The binder covers a patch of the target made of a short helix, the loop that follows it and several neighbouring strands, where hydrophobic side chains lie among exposed backbone groups and basic residues. The target is a putative ATP-dependent zinc protease domain-containing protein from the DPANN group, and the binder is an 84-residue minibinder. All structures and binding outcomes here are computed, and none is measured.

Target sequence: MGEYKTLNGKILIGLTEKVNIEHDNGKKNVIAKIDTGATKSSIDTNLAAELRLGPVIKSKLVKSAHGSKLRPIIEATIELAGKNIKSEFTLADRDHMKYRILIGQNILRNGFLIDPGK

Starting binder: MTLKEFVEKVAKSKKSILYFDKGDVLVTAYSKSPKEVIFQLLDPKSDKIKSIELPSLKNASKKDLKKALKKIEKAIKEFREKYQ

At the start, the binder's first strand sets I17 against target A49 and L91, Y19 against target P72, and D21 against target L70. Its second strand contributes L26, T28 and Y30, and its third Q40 and L42. Below, target residues are always labelled as such, and all others belong to the binder.

Predicted consequence of D21->L/L42->K: binding far weaker than that of the starting design. D21 hydrogen-bonds to the backbone of target L70, and L42 rests on target V56 and K58. The variant cannot be placed reliably, so its contacts are unknown. Leucine cannot supply the side-chain hydrogen bond, and lysine would bring a positive charge near target K58, so either could be responsible. Neither is kept.

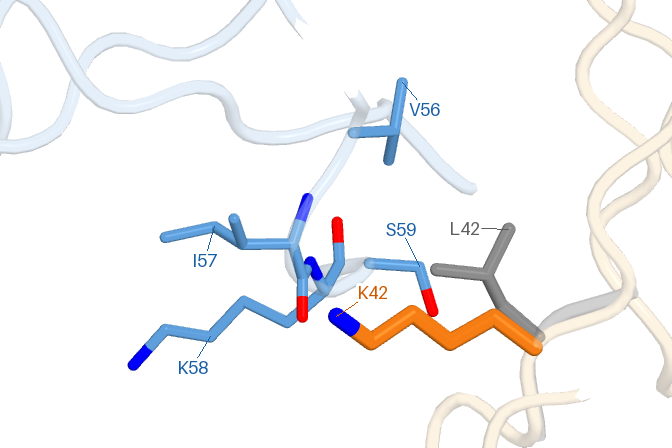
L42->K near target V56, I57, K58 and S59, with the variant laid onto the earlier pose, the old side chain gray, the new one orange and target residues blue. Here and below, any dashes link polar atoms that lie close in one sampled model; some don't hold up in repeat predictions, and the text doesn't count them.

The binder bearing I17->M/L26->S is predicted to underperform the starting design. Both mutations alter hydrophobic contacts: I17 meets target A49 and L91, while L26 nestles among target S59, L70 and P72. No dependable pose emerges. Serine is probably too small and polar to fill the leucine's space, although the more flexible methionine may also carry a cost.

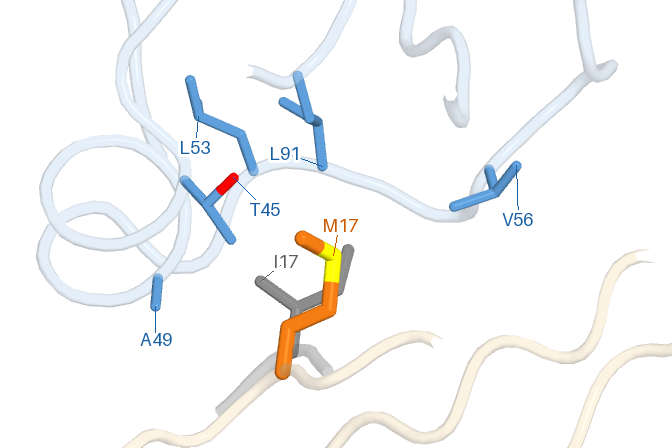
I17->M near target A49, L53 and L91, with the variant laid onto the earlier pose.

The G23->N/K32->Y variant shows essentially unchanged predicted binding. In one loop, Y32 lies against target A49 and R52, replacing the backbone hydrogen bond from K32 to target R52. In another, N23 has no lasting contact where glycine grazed target L70. Elsewhere, Y30 gains a hydrogen bond to the backbone of target V56 and D21 loses its bond to target L70. Gains and losses may cancel, and the start remains the best design so far.

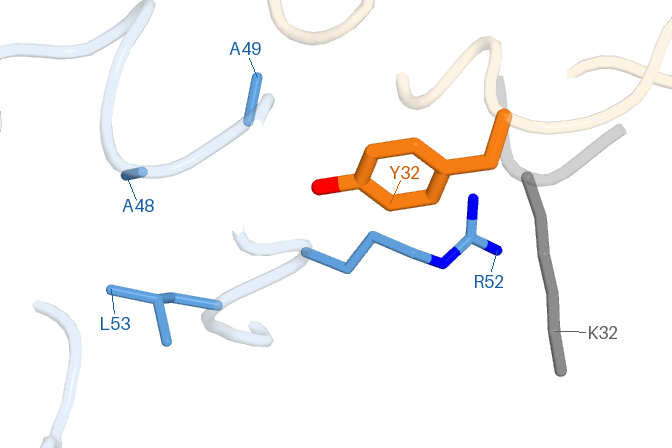
K32->Y beside target A48, A49, R52 and L53, with the old binder laid onto the new pose.

If Y19->R/T28->S is introduced, binding is expected to weaken sharply. Y19 lays its ring on target P72 and hydrogen-bonds to target R71, while T28 sits on target V56. The variant's placement is uncertain, but arginine would remove the ring and put a like charge beside target R71. That seems a greater disturbance than losing a methyl group at position 28.

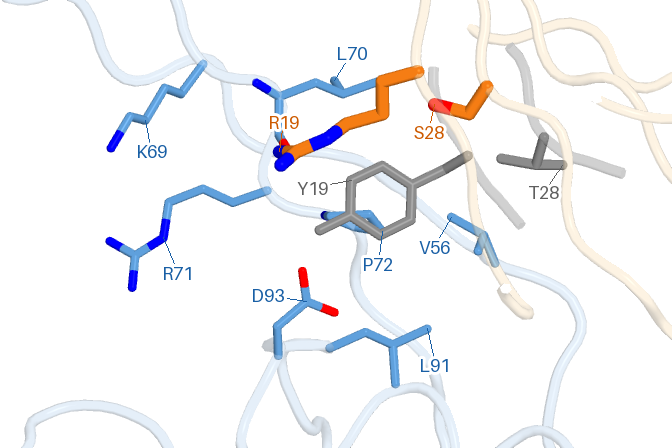
Y19->R/T28->S with target V56, L70, R71 and P72.

Honestly, the T28->I/K32->Q mutant looks like a step backward in the prediction. Although more hydrophobic than threonine, I28 only brushes target V56 and P72. Q32 skims target A49 and lacks the backbone bond to target R52. K15 gains a salt bridge with target D95, but I17 loses target L91 and L42 loses target V56, suggesting that the sheet sits less snugly.

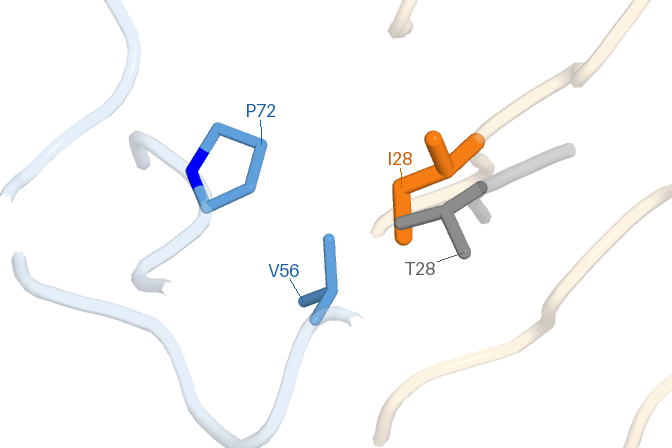
T28->I beside target V56 and P72.

Computed consequence of T28->S/S31->K/S46->T: preserved binding. S28 still rests on target V56, so the threonine's methyl appears dispensable. In the loops, K31 makes a backbone hydrogen bond to target R52, which S31 only grazed, and position 46 stays out of steady contact. With no clear gain, none of the three is carried forward.

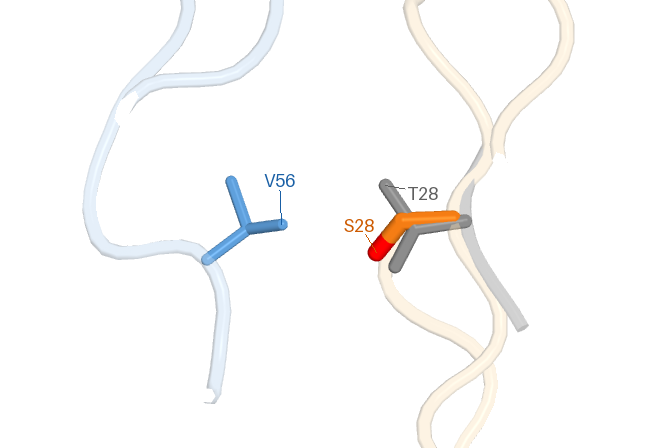
T28->S beside target V56.

The binder bearing G23->I/T28->W underperforms the starting design in the model. Two small residues, one at the edge of target L70 and one against target V56, become bulky, and the complex has no trustworthy arrangement. With serine tolerated at position 28 and both isoleucine and tryptophan in losing variants, room there may be limited.

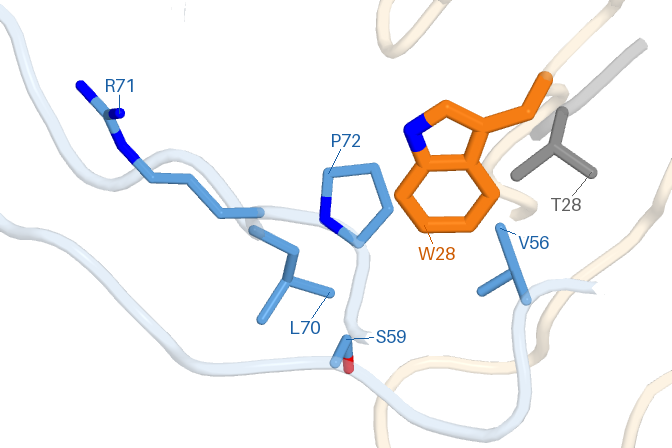
T28->W among target V56, S59, L70 and P72.

The Y19->V/Q40->F/D43->N variant shows greatly reduced predicted binding. Valine removes the ring and hydroxyl that meet target P72 and R71. On the third strand, phenylalanine cannot reproduce the hydrogen bond from Q40 to the backbone of target V56, while D43 had only marginal contact with target S59. The new contacts are unresolved, but the first two mutations are the likelier causes.

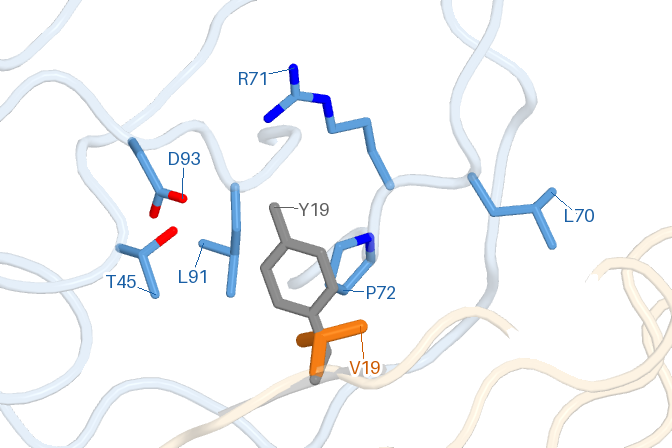
Y19->V near target T45, R71 and P72, with the variant laid onto the earlier pose.

If I17->L/Y19->F/Q40->F is introduced, binding is predicted to weaken. Leucine keeps position 17 hydrophobic opposite target A49 and L91, and phenylalanine keeps a ring at position 19. However, the polar groups that bond to target R71 and the backbone of target V56 both disappear. Their loss is a plausible explanation, though there is no reliable pose to check it against.

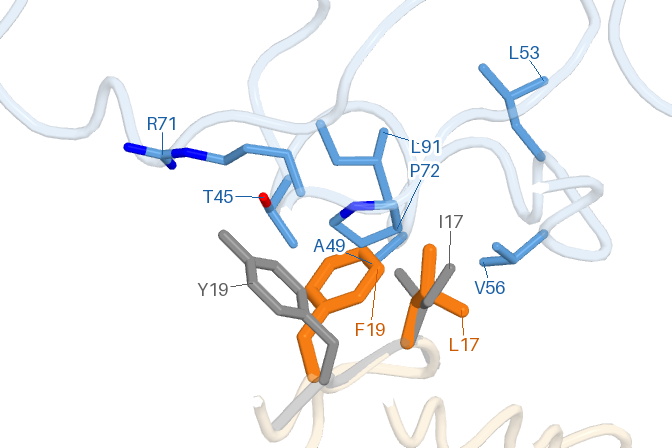
I17->L/Y19->F near target A49, R71, P72 and L91, with the variant laid onto the earlier pose.

The G23->S/V25->L mutant looks like an improvement in predicted binding. Both positions lie in the loop between the first two strands, and both only brush target L70 before and after. S16 also stops resting on target A49, so the contacts do not explain the gain. This variant becomes the best design so far, and both mutations carry forward.

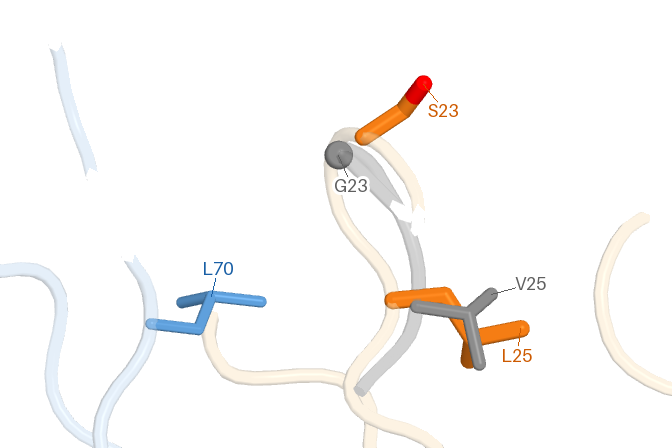
G23->S/V25->L beside target L70.

Predicted consequence of S31->A/Q40->D: greatly weakened binding. In the best design so far, S31 bonds to target R52 through its backbone, which alanine could also do. Q40 reaches the backbone of target V56, and aspartate is shorter, charged and without an amide to donate a hydrogen bond. Position 40 is thus the stronger suspect, although the variant settles into no clear pose.

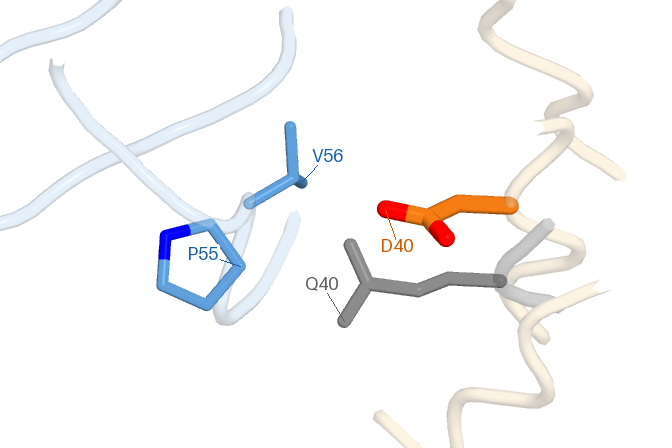
Q40->D beside target P55 and V56.

The binder bearing Y19->G/L25->I/Y30->E falls far below the best design so far in predicted binding. Y19 covers target P72, while Y30 lies along target L53, G54 and P55 and bonds to the backbone of target R52. The new geometry is uncertain. Stripping away two broad aromatic surfaces probably matters more than exchanging leucine for its isomer at the edge of target L70.

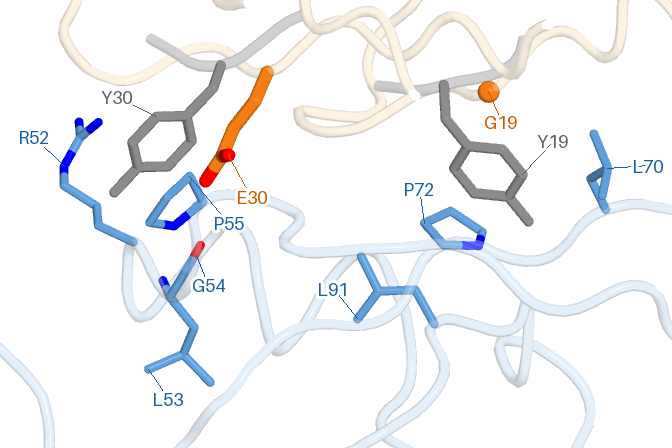
Y19->G/Y30->E with target R52, L53, G54, P55 and P72.

The K15->H/Y19->W variant shows reduced binding in the model. Loop residue H15 leans on target N46 without the hydrogen bond that lysine made. W19 keeps the contact with target P72 and also lies against target R71. The lost bond or an awkward fit of the larger ring could account for the decline, and this pair does not separate them.

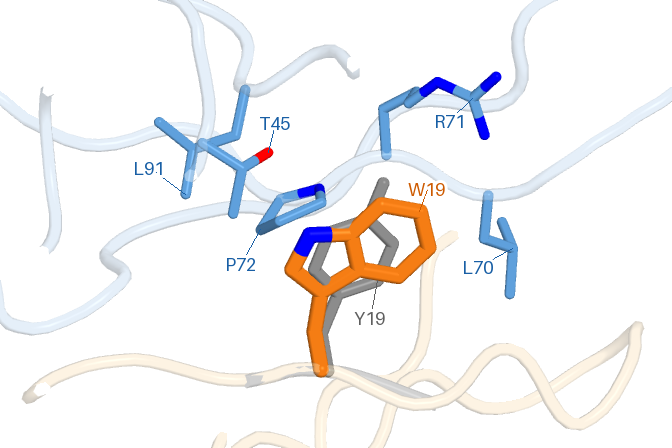
Y19->W among target T45, R71, P72 and L91.

If I17->L/I38->L is introduced, binding is predicted to improve greatly. L17 stays on target L91 but loses target A49, and L38 on the third strand just reaches target P55, where isoleucine had no steady contact. Y30 now also presses against target R52, and P44 against target S59. Moving each side-chain branch away from the backbone may let the sheet seat better. I17->L also appeared in a losing variant, perhaps outweighed there by its partners, so neither leucine gets sole credit. Both join the best design so far.

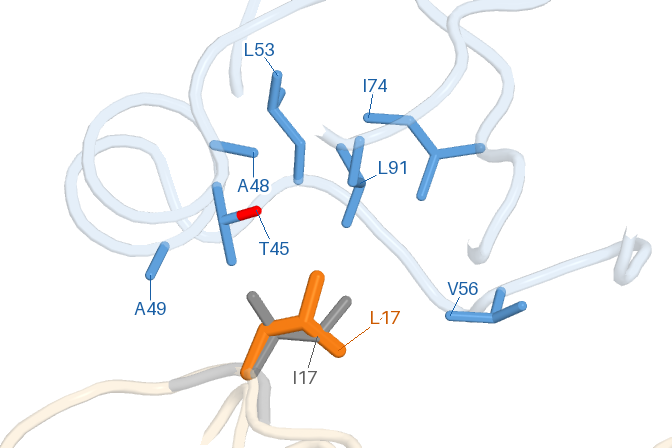
I17->L among target A49, L53, I74 and L91.

Honestly, the T28->S/Y30->F mutant looks like a wash in the prediction. F30 gives up the hydrogen bond to the backbone of target R52 but still covers the target loop from R52 to P55, while S28 loosens on target V56. The ring at position 30 therefore seems more important than its hydroxyl. Neither mutation is kept.

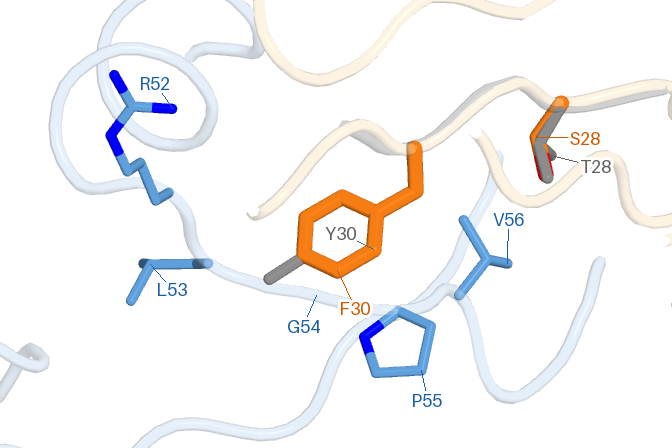
T28->S/Y30->F along target R52, L53, G54, P55 and V56.

Modelled consequence of Y19->F/L25->M/L26->I: much weaker binding. F19 keeps target T45 and P72 and adds target L91, but loses the hydrogen bond to target R71. I26 trades target S59 for target R71, and M25 remains at the fringe of target L70. Packing by D21, Y30 and P44 also diminishes. Each mutation is conservative, so the result suggests that this region is sensitive to the tyrosine hydroxyl, the leucine shapes or both.

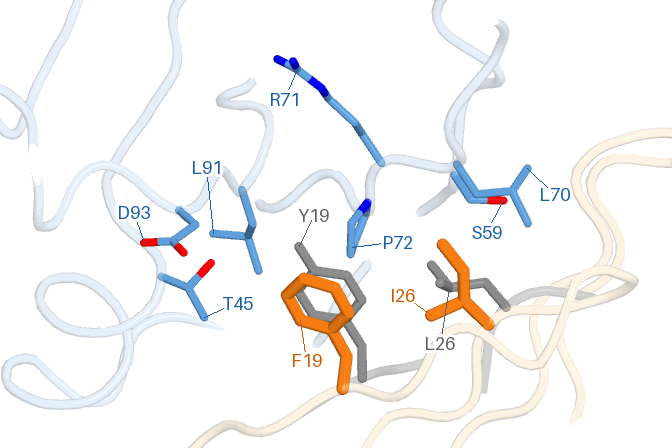
Y19->F/L26->I among target T45, S59, L70, R71 and P72.

The binder bearing S23->G/S31->K/E53->K is predicted to outperform the best design so far. The restored G23 grazes target L70, K31 keeps the backbone bond to target R52, and position 53 on the fourth strand has no steady target contact before or after. These contacts offer little explanation, and S31->K was earlier part of a neutral variant. Loop flexibility or overall charge may contribute. All three mutations carry forward.

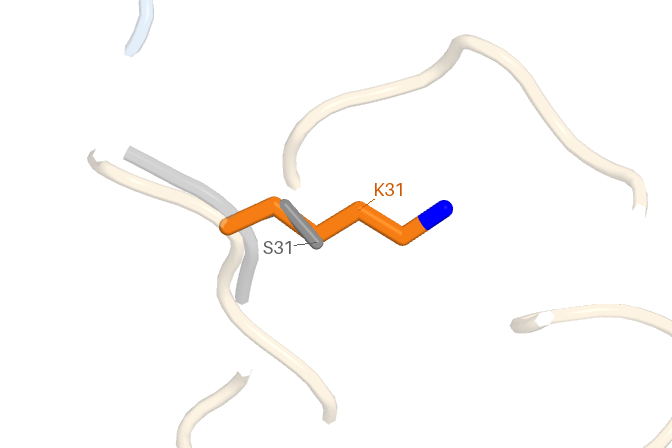
S31->K, with no target residue close enough to be drawn.

The L25->V/Q40->S/S51->K variant shows reduced predicted binding. S40 loses the hydrogen bond to the backbone of target V56, presumably because it is too short. Position 25 still only brushes target L70, and position 51 on the fourth strand has no lasting contact. Elsewhere, L42 gains target I57 as I49 loses it, and Y19 loses its bond to target R71. The result fits the other replacements of Q40, though reversing V25->L may also hurt.

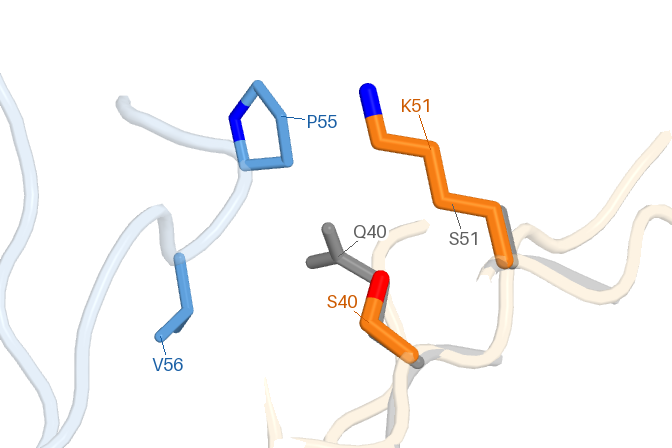
Q40->S/S51->K with target P55 and V56.

The best design overall carries I17->L/V25->L/S31->K/I38->L/E53->K. It is predicted to bind far better than the start, and its interface is modelled with confidence.

Final binder: MTLKEFVEKVAKSKKSLLYFDKGDLLVTAYKKSPKEVLFQLLDPKSDKIKSIKLPSLKNASKKDLKKALKKIEKAIKEFREKYQ

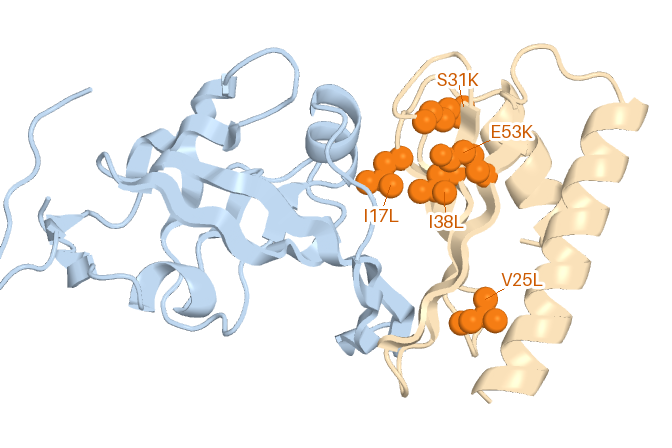
The whole final complex, with the target pale blue, the binder pale orange and side chains that differ from the start as orange spheres.

For this target, the predictions favor a sheet of closely fitting hydrophobic side chains: L17 on target A49 and L91, L26 among target S59, L70 and P72, and L42 on target V56 and K58. They favor tyrosine at position 19, covering target T45 and P72 and bonding to target R71, and an aromatic ring at position 30 along the target loop from R52 to P55. Position 28 appears to suit a small residue, either threonine or serine.

Polar contacts frame this core, with Q40 and D21 bonding to the backbone of target V56 and L70 respectively, K15 bonding to target N46, and K32 forming a salt bridge with target D24. Leucines at positions 25 and 38 and lysines at 31 and 53 accompany predicted gains, although no variant isolates them. With the same caution, the predictions argue against replacing Y19, Q40 or L26, putting bulk at position 28, or placing a charge at position 30 or 42.